# Editing a minibinder against a Kribbella MORN repeat protein

The starting design is a 71-residue, three-helix minibinder that lies across the β-strands of its target, a MORN repeat protein from Kribbella.

Target sequence: MTAAAQEPLAPDVDGAWFRLEVEDPAAGAPYGQYHREDDLIWAEFYAGGALRSGRLVGHLRPDGSFDAAYCLIGATGELISGECHSVPEFDAQGNIRITDHFRRSDGTTGTSHIRQIPAPVREA

Starting binder sequence: GELPPVSDAQLENIKKRFLRTLRKAFKDDPEQEERIKERFAELEEGLSPEQFAAALQSFRKLLREYLAARQ

Modelled complex:
Amino acid sequence: MTAAAQEPLAPDVDGAWFRLEVEDPAAGAPYGQYHREDDLIWAEFYAGGALRSGRLVGHLRPDGSFDAAYCLIGATGELISGECHSVPEFDAQGNIRITDHFRRSDGTTGTSHIRQIPAPVREA
Amino acid sequence: GELPPVSDAQLENIKKRFLRTLRKAFKDDPEQEERIKERFAELEEGLSPEQFAAALQSFRKLLREYLAARQ
Repeated sequence: MTAAAQEPLAPDVDGAWFRLEVEDPAAGAPYGQYHREDDLIWAEFYAGGALRSGRLVGHLRPDGSFDAAYCLIGATGELISGECHSVPEFDAQGNIRITDHFRRSDGTTGTSHIRQIPAPVREA
Repeated sequence: GELPPVSDAQLENIKKRFLRTLRKAFKDDPEQEERIKERFAELEEGLSPEQFAAALQSFRKLLREYLAARQ
């Protein structure tokens, strides 16, 4: 019997685009692209909702989750920094959803989710 | 993809520029400046010099954007 080769427990986020899951999608939400090279993770975040821009850098754990530091510029120009532990998983459709367990510099903690989206189309 | 090689001297210069930018951006929050330095020390342990240089430069780019907007 061939046991079906176990699919990797964690997806590879390299090149994937994501949008923050929000209660009111009509208000807009930040989005971004994640990258991976070996154990290095990095991401660029783009404007939506309360965010103007952001960057994340992190290090992959053996189980496919990662630990990261981030900095954000809020929509009103404020600087927000923090850290997170991020857990990518496949959803039922084979798209990636990342659960972020974060701690901001002001001591706020919480959990957020980002879900894979198609790569944004650049207008010609 | 491949990251460009980085010499010890280049990495030291990149680290110095990062630390200077970090200090400016977090001048009113020295505890957070120190926390970020500690996190990057941990990242350095797990990354090659080329990977670490790229991480520093990516993070610094945002800090520079923040500082430029304050002028």

All structures and binding effects here are computed, not measured.

Binder helix 3 supplies much of the packing: Ala55 and Phe59 rest on target Val57, while Leu62 and Tyr66 cover target Ile73. From helix 2, Arg35 and Arg39 form salt bridges with target Glu83, and Gln32 hydrogen bonds to target Ser81. Around the turn between these helices, the binder meets target Leu40 and His59.

Each design makes one edit to the baseline, meaning the best design so far, and is compared with it.

## Ser58 to Ala

Binder Ser58, on helix 3, only grazes target Arg55 and Val57. Basically, changing it to Ala pushes predicted binding sharply downward.

The variant has no reliable placement on the target, so there are no new contacts to read. Ala removes only the hydroxyl, which suggests that a polar group near Arg55 matters more than the light contact implies.

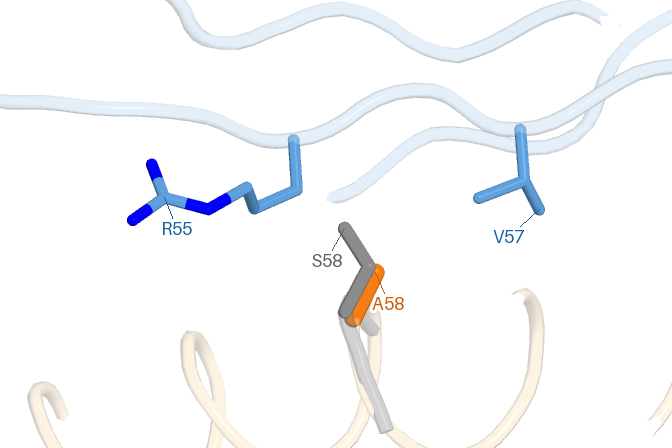
Binder Ser58 to Ala, with the old side chain in gray, the new one in orange and target Arg55 and Val57 in blue. These views use one predicted model apiece and draw its polar contacts as dashes; the text follows the consensus of the predictions, so the two can differ.

## Glu65 to Leu

Further along helix 3, Glu65 hydrogen bonds to target Ser53 and rests against Ile73. Once Leu takes its place, the binder is predicted to hold the target far more loosely.

No dependable bound structure emerges. Leu could in principle pack against Ile73, but its side chain cannot hydrogen bond, and it removes a negative charge near target Arg55. Either loss could be responsible.

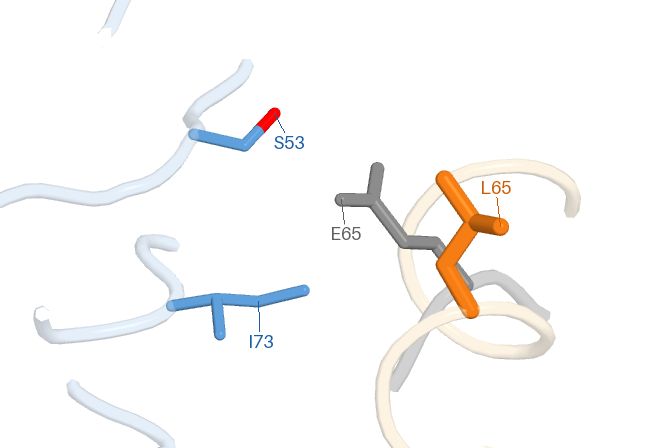
Binder Glu65 to Leu, beside target Ser53 and Ile73.

## Leu63 to Arg

Leu63, also on helix 3, makes a hydrophobic contact with target Leu79. When Arg is modeled here, the complex is strongly destabilized.

The binder's position becomes uncertain. A likely reason is that a long, charged side chain must give up water to enter this nonpolar spot and gets little in return.

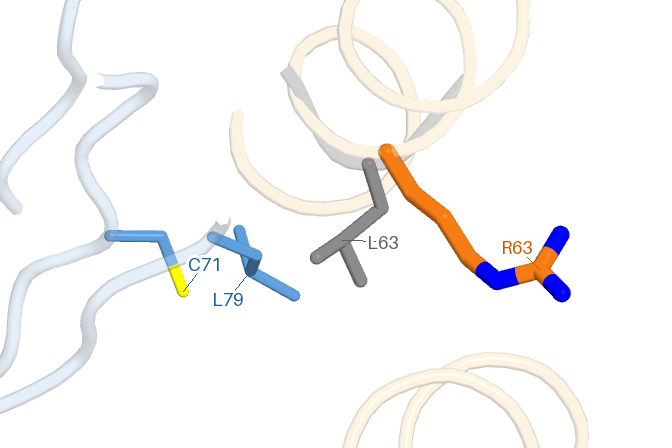
Binder Leu63 to Arg, near target Cys71 and Leu79.

## Phe59 to Val

The ring of Phe59 reaches from helix 3 across target Val57, Ala69, Tyr70 and Cys71. Shrinking it to Val pushes predicted binding down.

The variant does not settle convincingly on the target. Val is still hydrophobic, but it is probably too short to cover the same patch, and its β-branched shape is less comfortable in a helix.

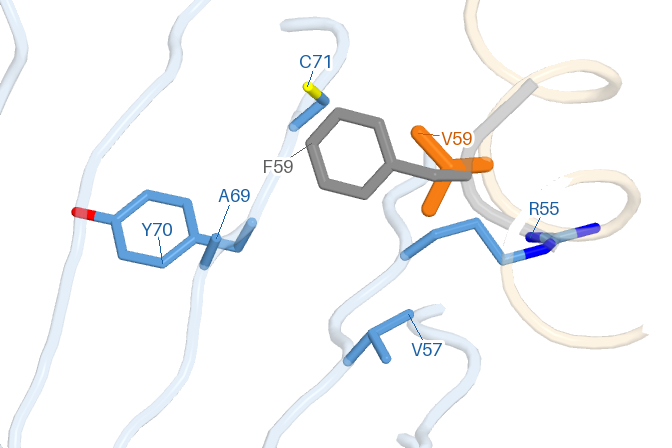
Binder Phe59 to Val, with target Arg55, Val57, Ala69, Tyr70 and Cys71.

## Leu43 to Ser

On helix 2, Leu43 lies against target Gly58 and His59. With Ser in its place, the binder is expected to bind more loosely.

The new contacts cannot be assigned with confidence. Gly58 has no side chain, so a partner has to supply the bulk to pack there, and a small, polar Ser presumably leaves a gap.

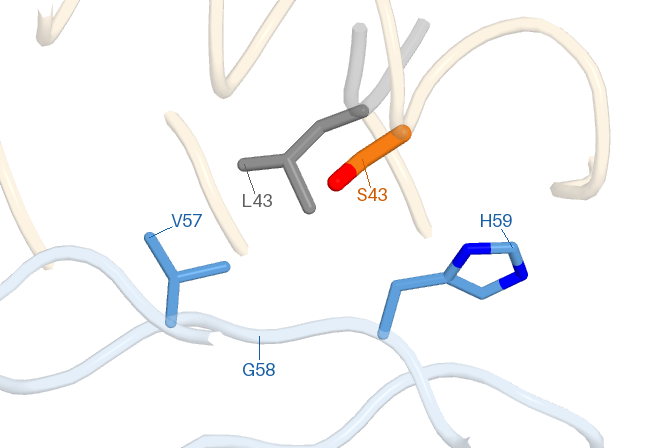
Binder Leu43 to Ser, facing target Val57, Gly58 and His59.

## Ser58 to Leu

This design gives Ser58, which brushes target Arg55 and Val57, a larger, nonpolar side chain. When Leu is modeled, the complex is destabilized.

Leu58 reaches target Trp42, and binder Arg39 picks up target Ala69, while binder Glu65 loses its packing against Ile73. Added hydrophobic contact is evidently not enough. Both Ala and Leu lack the hydroxyl, which again points to a preference for a small polar residue.

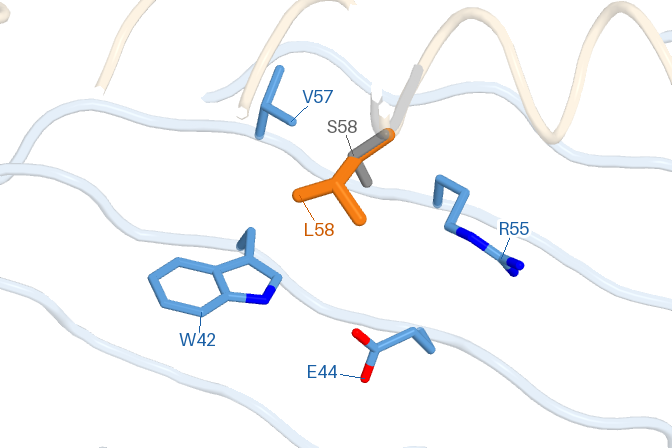
Binder Ser58 to Leu, among target Trp42, Glu44, Arg55 and Val57.

## Ile36 to His

Ile36, on helix 2, makes only glancing contact with target Ser81. Basically, His here lowers predicted binding.

There is no trustworthy pose, and the old contact is too slight to explain the result. Ile36 may help the binder's own helices pack, a job that a polar ring would do less well.

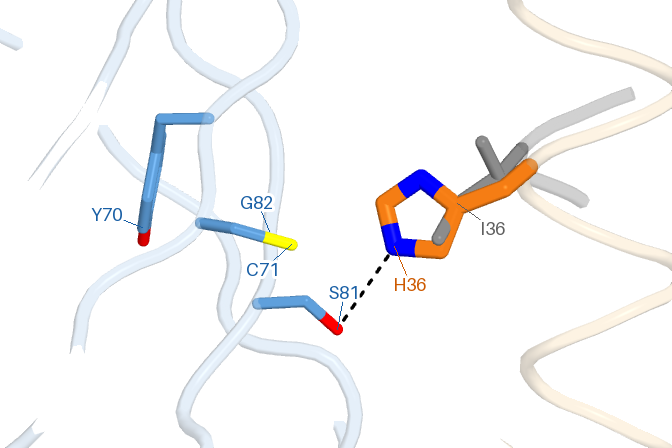
Binder Ile36 to His, near target Tyr70, Cys71, Ser81 and Gly82.

## Leu63 to Asp

Here binder Leu63, the partner of target Leu79, becomes short and acidic. Once Asp is in, the binder is predicted to bind much more weakly.

As with Arg, no clear binding mode appears. Since both charges fare badly, the likely problem is putting any charge in place of this nonpolar contact. Asp is also a poor helix former.

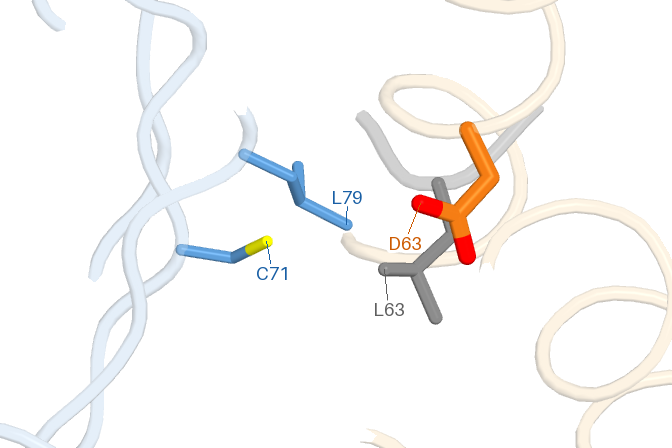
Binder Leu63 to Asp, near target Cys71 and Leu79.

## Gly46 to Ser

Gly46 ends helix 2, where its backbone hydrogen bonds to target His59. When Ser is modeled there, the complex is stabilized, and this design becomes the baseline.

Ser46 packs against His59 in place of the backbone hydrogen bond, and binder Phe26 loses its contact with target Ser81. A small side chain plausibly gives the His ring a surface to rest on, and replacing a flexible Gly may also steady the end of the helix.

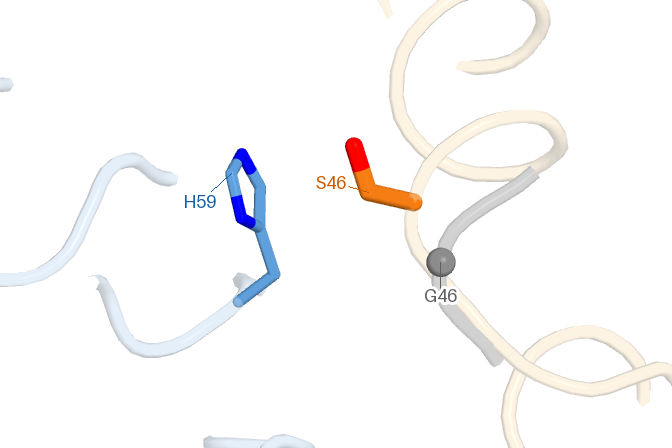
Binder Gly46 to Ser, next to target His59.

## Arg39 to Phe

Arg39, on helix 2, lies against target Glu83 and forms a salt bridge with it. Swapping it for Phe drives predicted binding steeply downward.

The variant cannot be placed reliably. Phe removes the positive charge and offers a bulky, rigid ring to a carboxylate, so both chemistry and shape are probably unsuitable.

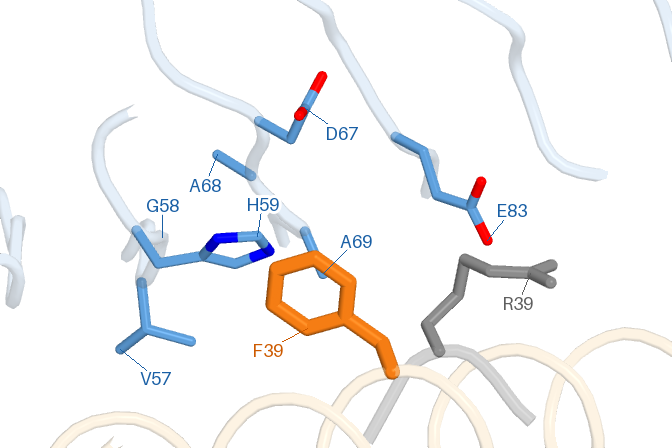
Binder Arg39 to Phe, with nearby target residues including Asp67, Ala68, Ala69 and Glu83.

## Glu34 to Ala

Glu34 is on helix 2 but has no consistent contact with the target. With Ala there, the binder is predicted to bind about as before, and the baseline keeps Glu.

Ala34 makes no lasting contact either. That fits a position outside the interface, where one helix-friendly residue can stand in for another.

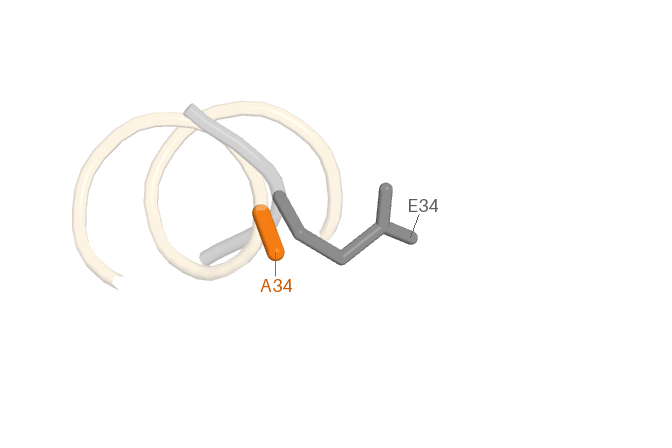
Binder Glu34 to Ala, with no target residue close enough to be drawn.

## Leu62 to Gly

Leu62 spreads from helix 3 over target Ser53, Gly54 and Arg55, as well as Cys71, Leu72 and Ile73. When Gly is modeled, the complex is essentially unaffected, so the baseline stays as it is.

Gly62 only skims Arg55, Cys71 and Ile73, but other contacts shift. Binder Phe26, Phe59 and Leu63 gain packing against target Ser81, Val57 and Cys71, respectively. Meanwhile binder Arg39 and Leu47 lose packing against target Glu83 and His59, and Ser58 loses a hydrogen bond that it makes to Arg55 in this baseline. The gains and losses may roughly cancel.

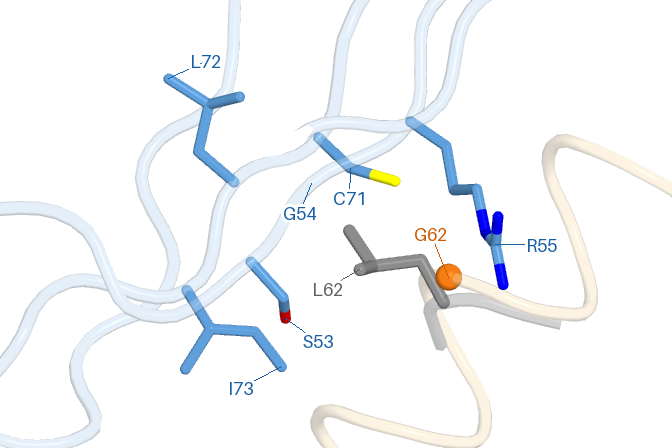
Binder Leu62 to Gly, over target Ser53 through Arg55 and Cys71 through Ile73.

## Arg39 to Lys

This edit keeps the positive charge of binder Arg39, the salt-bridge partner of target Glu83, on a slimmer side chain. Basically, Lys pushes predicted binding strongly upward, and it joins Ser46 in the baseline.

Lys39 packs against target Ala68, Ala69 and Glu83, and binder Phe26 regains target Ser81. Lys shows no salt bridge in this model, so the gain more likely comes from fit. Its flexible chain can lie along the alanines while keeping a charge near the acidic Glu83. Arg has the charge but a broader tip, and Phe offers neither charge nor slimness.

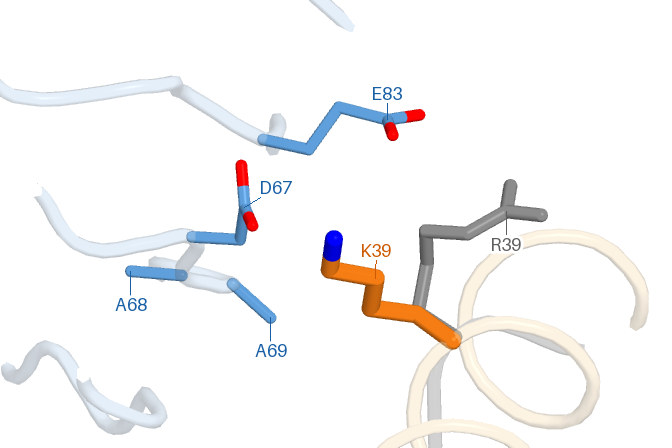
Binder Arg39 to Lys, beside target Asp67, Ala68, Ala69 and Glu83.

## Gly1 to Gln

Gly1, at the tip of the binder's N-terminal loop, just reaches target Glu37. Once Gln replaces it, the binder is predicted to bind far more loosely.

Gln1 still only brushes Glu37. Binder Phe59 gains packing against target Val57, but Leu3, Leu47 and Lys61 lose theirs against target Glu37, His59 and Arg55, respectively. These scattered changes suggest a shift in how the binder sits, though the local contacts do not explain why.

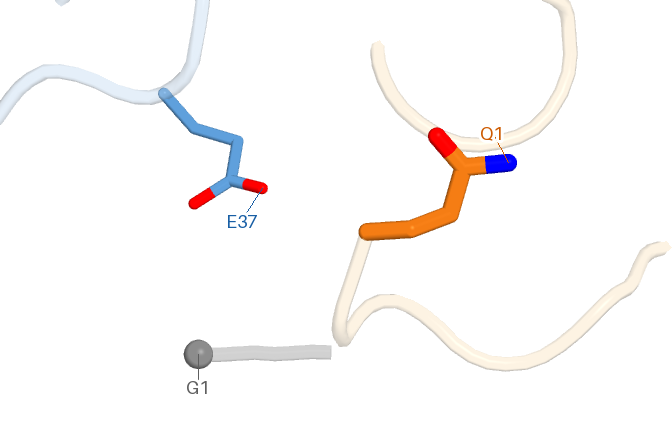
Binder Gly1 to Gln near target Glu37, with the old binder laid onto the new pose.

## Ser58 to Ala, with Lys39 and Ser46

In the current baseline, binder Ser58 hydrogen bonds to target Arg55. When Ala is modeled in this setting, the complex is severely destabilized.

Again the variant has no dependable pose. This time there is a specific interaction to lose, since the Ala side chain cannot accept a hydrogen bond from Arg55. That supports the earlier reading of the hydroxyl, at least while Leu62 is present.

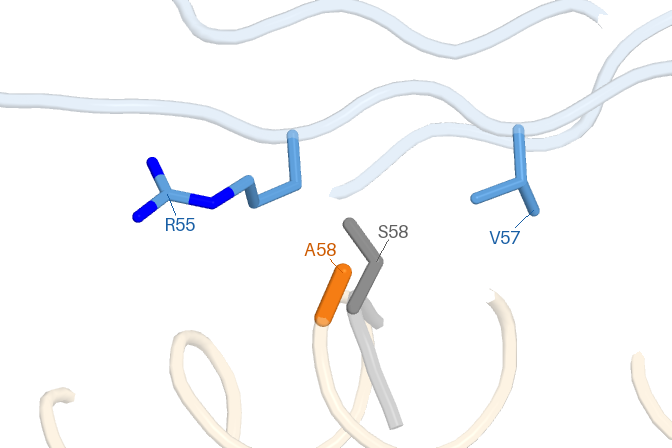
Binder Ser58 to Ala, beside target Arg55 and Val57.

## Arg35 to Glu

Arg35, on helix 2, forms a salt bridge with target Glu83 in the starting design but touches it only lightly in this baseline. Reversing its charge with Glu sends predicted binding far lower.

Glu35 does find a partner, hydrogen bonding to target Ser105 and packing against it. The likely cost is electrostatic: a negative charge replaces a positive one near Glu83, and charges act on each other even without close contact.

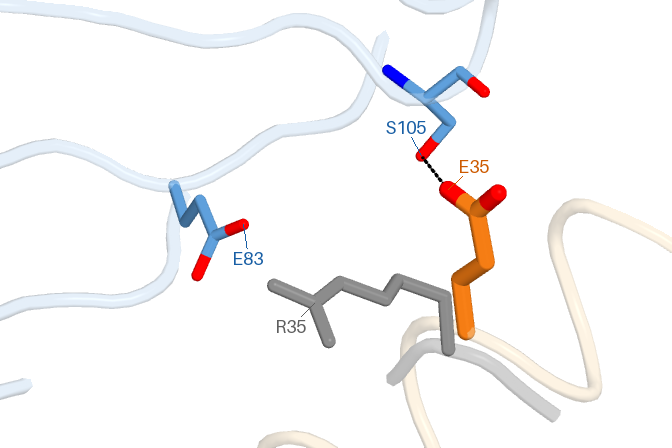
Binder Arg35 to Glu, with target Glu83 and Ser105.

## Leu62 to Gly, with Lys39 and Ser46

Binder Leu62 still covers target Ser53 through Arg55 and Cys71 through Ile73. Once Gly replaces it in this setting, the binder is predicted to bind more tightly, and the edit is carried forward.

Gly62 itself makes only faint contact with Arg55, Cys71 and Ile73. Binder Phe59 gains packing against target Val57, and Leu63 against Cys71. Binder Glu65 leaves Ser53 and Ile73 for a salt bridge with target Arg55, while Ser58 loses its hydrogen bond to that arginine.

Removing the bulky Leu may let helix 3 settle differently on the strands. The same edit was neutral with Arg39, and the two baselines differ only there, so its predicted benefit appears to depend on Lys39.

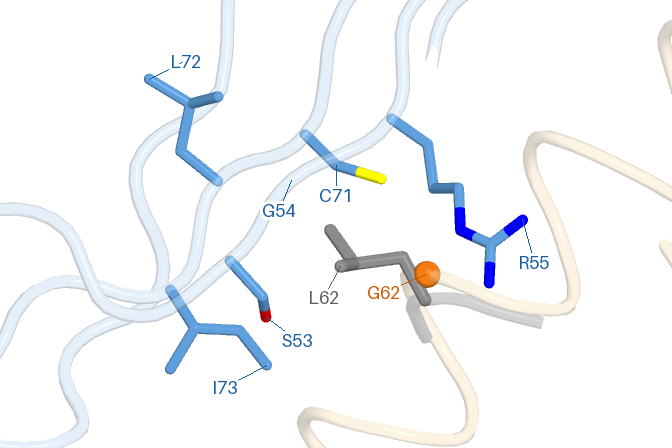
Binder Leu62 to Gly, facing target Ser53, Gly54, Arg55, Cys71, Leu72 and Ile73.

## Gly1 to Asn

Binder Gly1, still in marginal contact with target Glu37, now becomes Asn. When this is modeled, the complex is about as stable as before, and the baseline keeps Gly.

Asn1 has no persistent target contact, as one might expect of a mobile chain end. The contacts do not reveal why Asn is tolerated when the similar Gln was so costly, and the two were tried on different baselines.

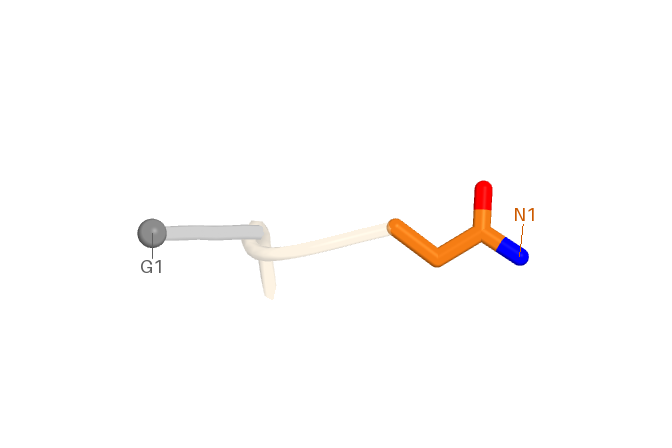
Binder Gly1 to Asn, with the old binder laid onto the new pose and no target residue close enough to be drawn.

## The final design

The best design carries Gly46 to Ser, Arg39 to Lys and Leu62 to Gly. It is predicted to bind far better than the starting design, and its interface is modeled with confidence.

Final binder sequence: GELPPVSDAQLENIKKRFLRTLRKAFKDDPEQEERIKEKFAELEESLSPEQFAAALQSFRKGLREYLAARQ

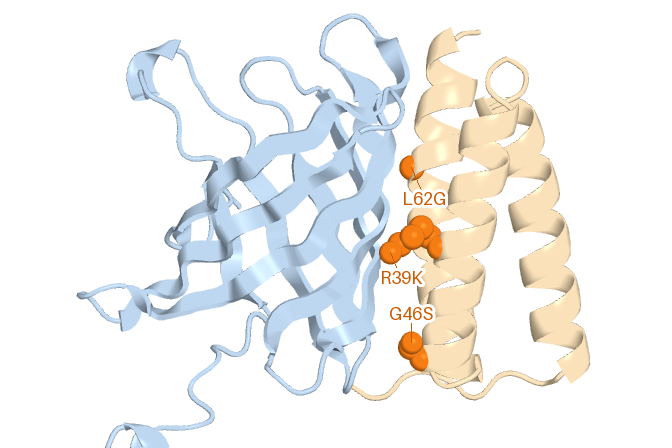
The whole final complex, with the target in pale blue, the binder in pale orange and the side chains that differ from the start as orange spheres.

## What this target wants from a binder

The predictions favor a hydrophobic center laid across the target's strands. On the binder, that means a large ring at Phe59 over target Val57, Ala69, Tyr70 and Cys71, a nonpolar Leu63 near Cys71 and Leu79, and the bulk of Leu43 against Gly58 and His59. Binder Phe26, Phe40 and Tyr66 add to this surface, though no edit tests them.

Around that center, they favor complementary charges. In the final model, binder Arg35 and Lys39 both form salt bridges with target Glu83, and binder Glu65 forms one with target Arg55. Small binder residues suit other spots: Ser46 against His59, Gly62 when Lys39 is present, and Ser58, although it is not retested after losing its hydrogen bond.

The predictions argue against a charge at binder position 63, smaller side chains at 43 or 59, nonpolar replacements at 58 or 65, His at 36, Gln at 1, and giving up the positive charges facing Glu83. They also favor judging an edit by the whole interface, since a new contact can accompany weaker predicted binding, and a well-packed side chain can prove dispensable.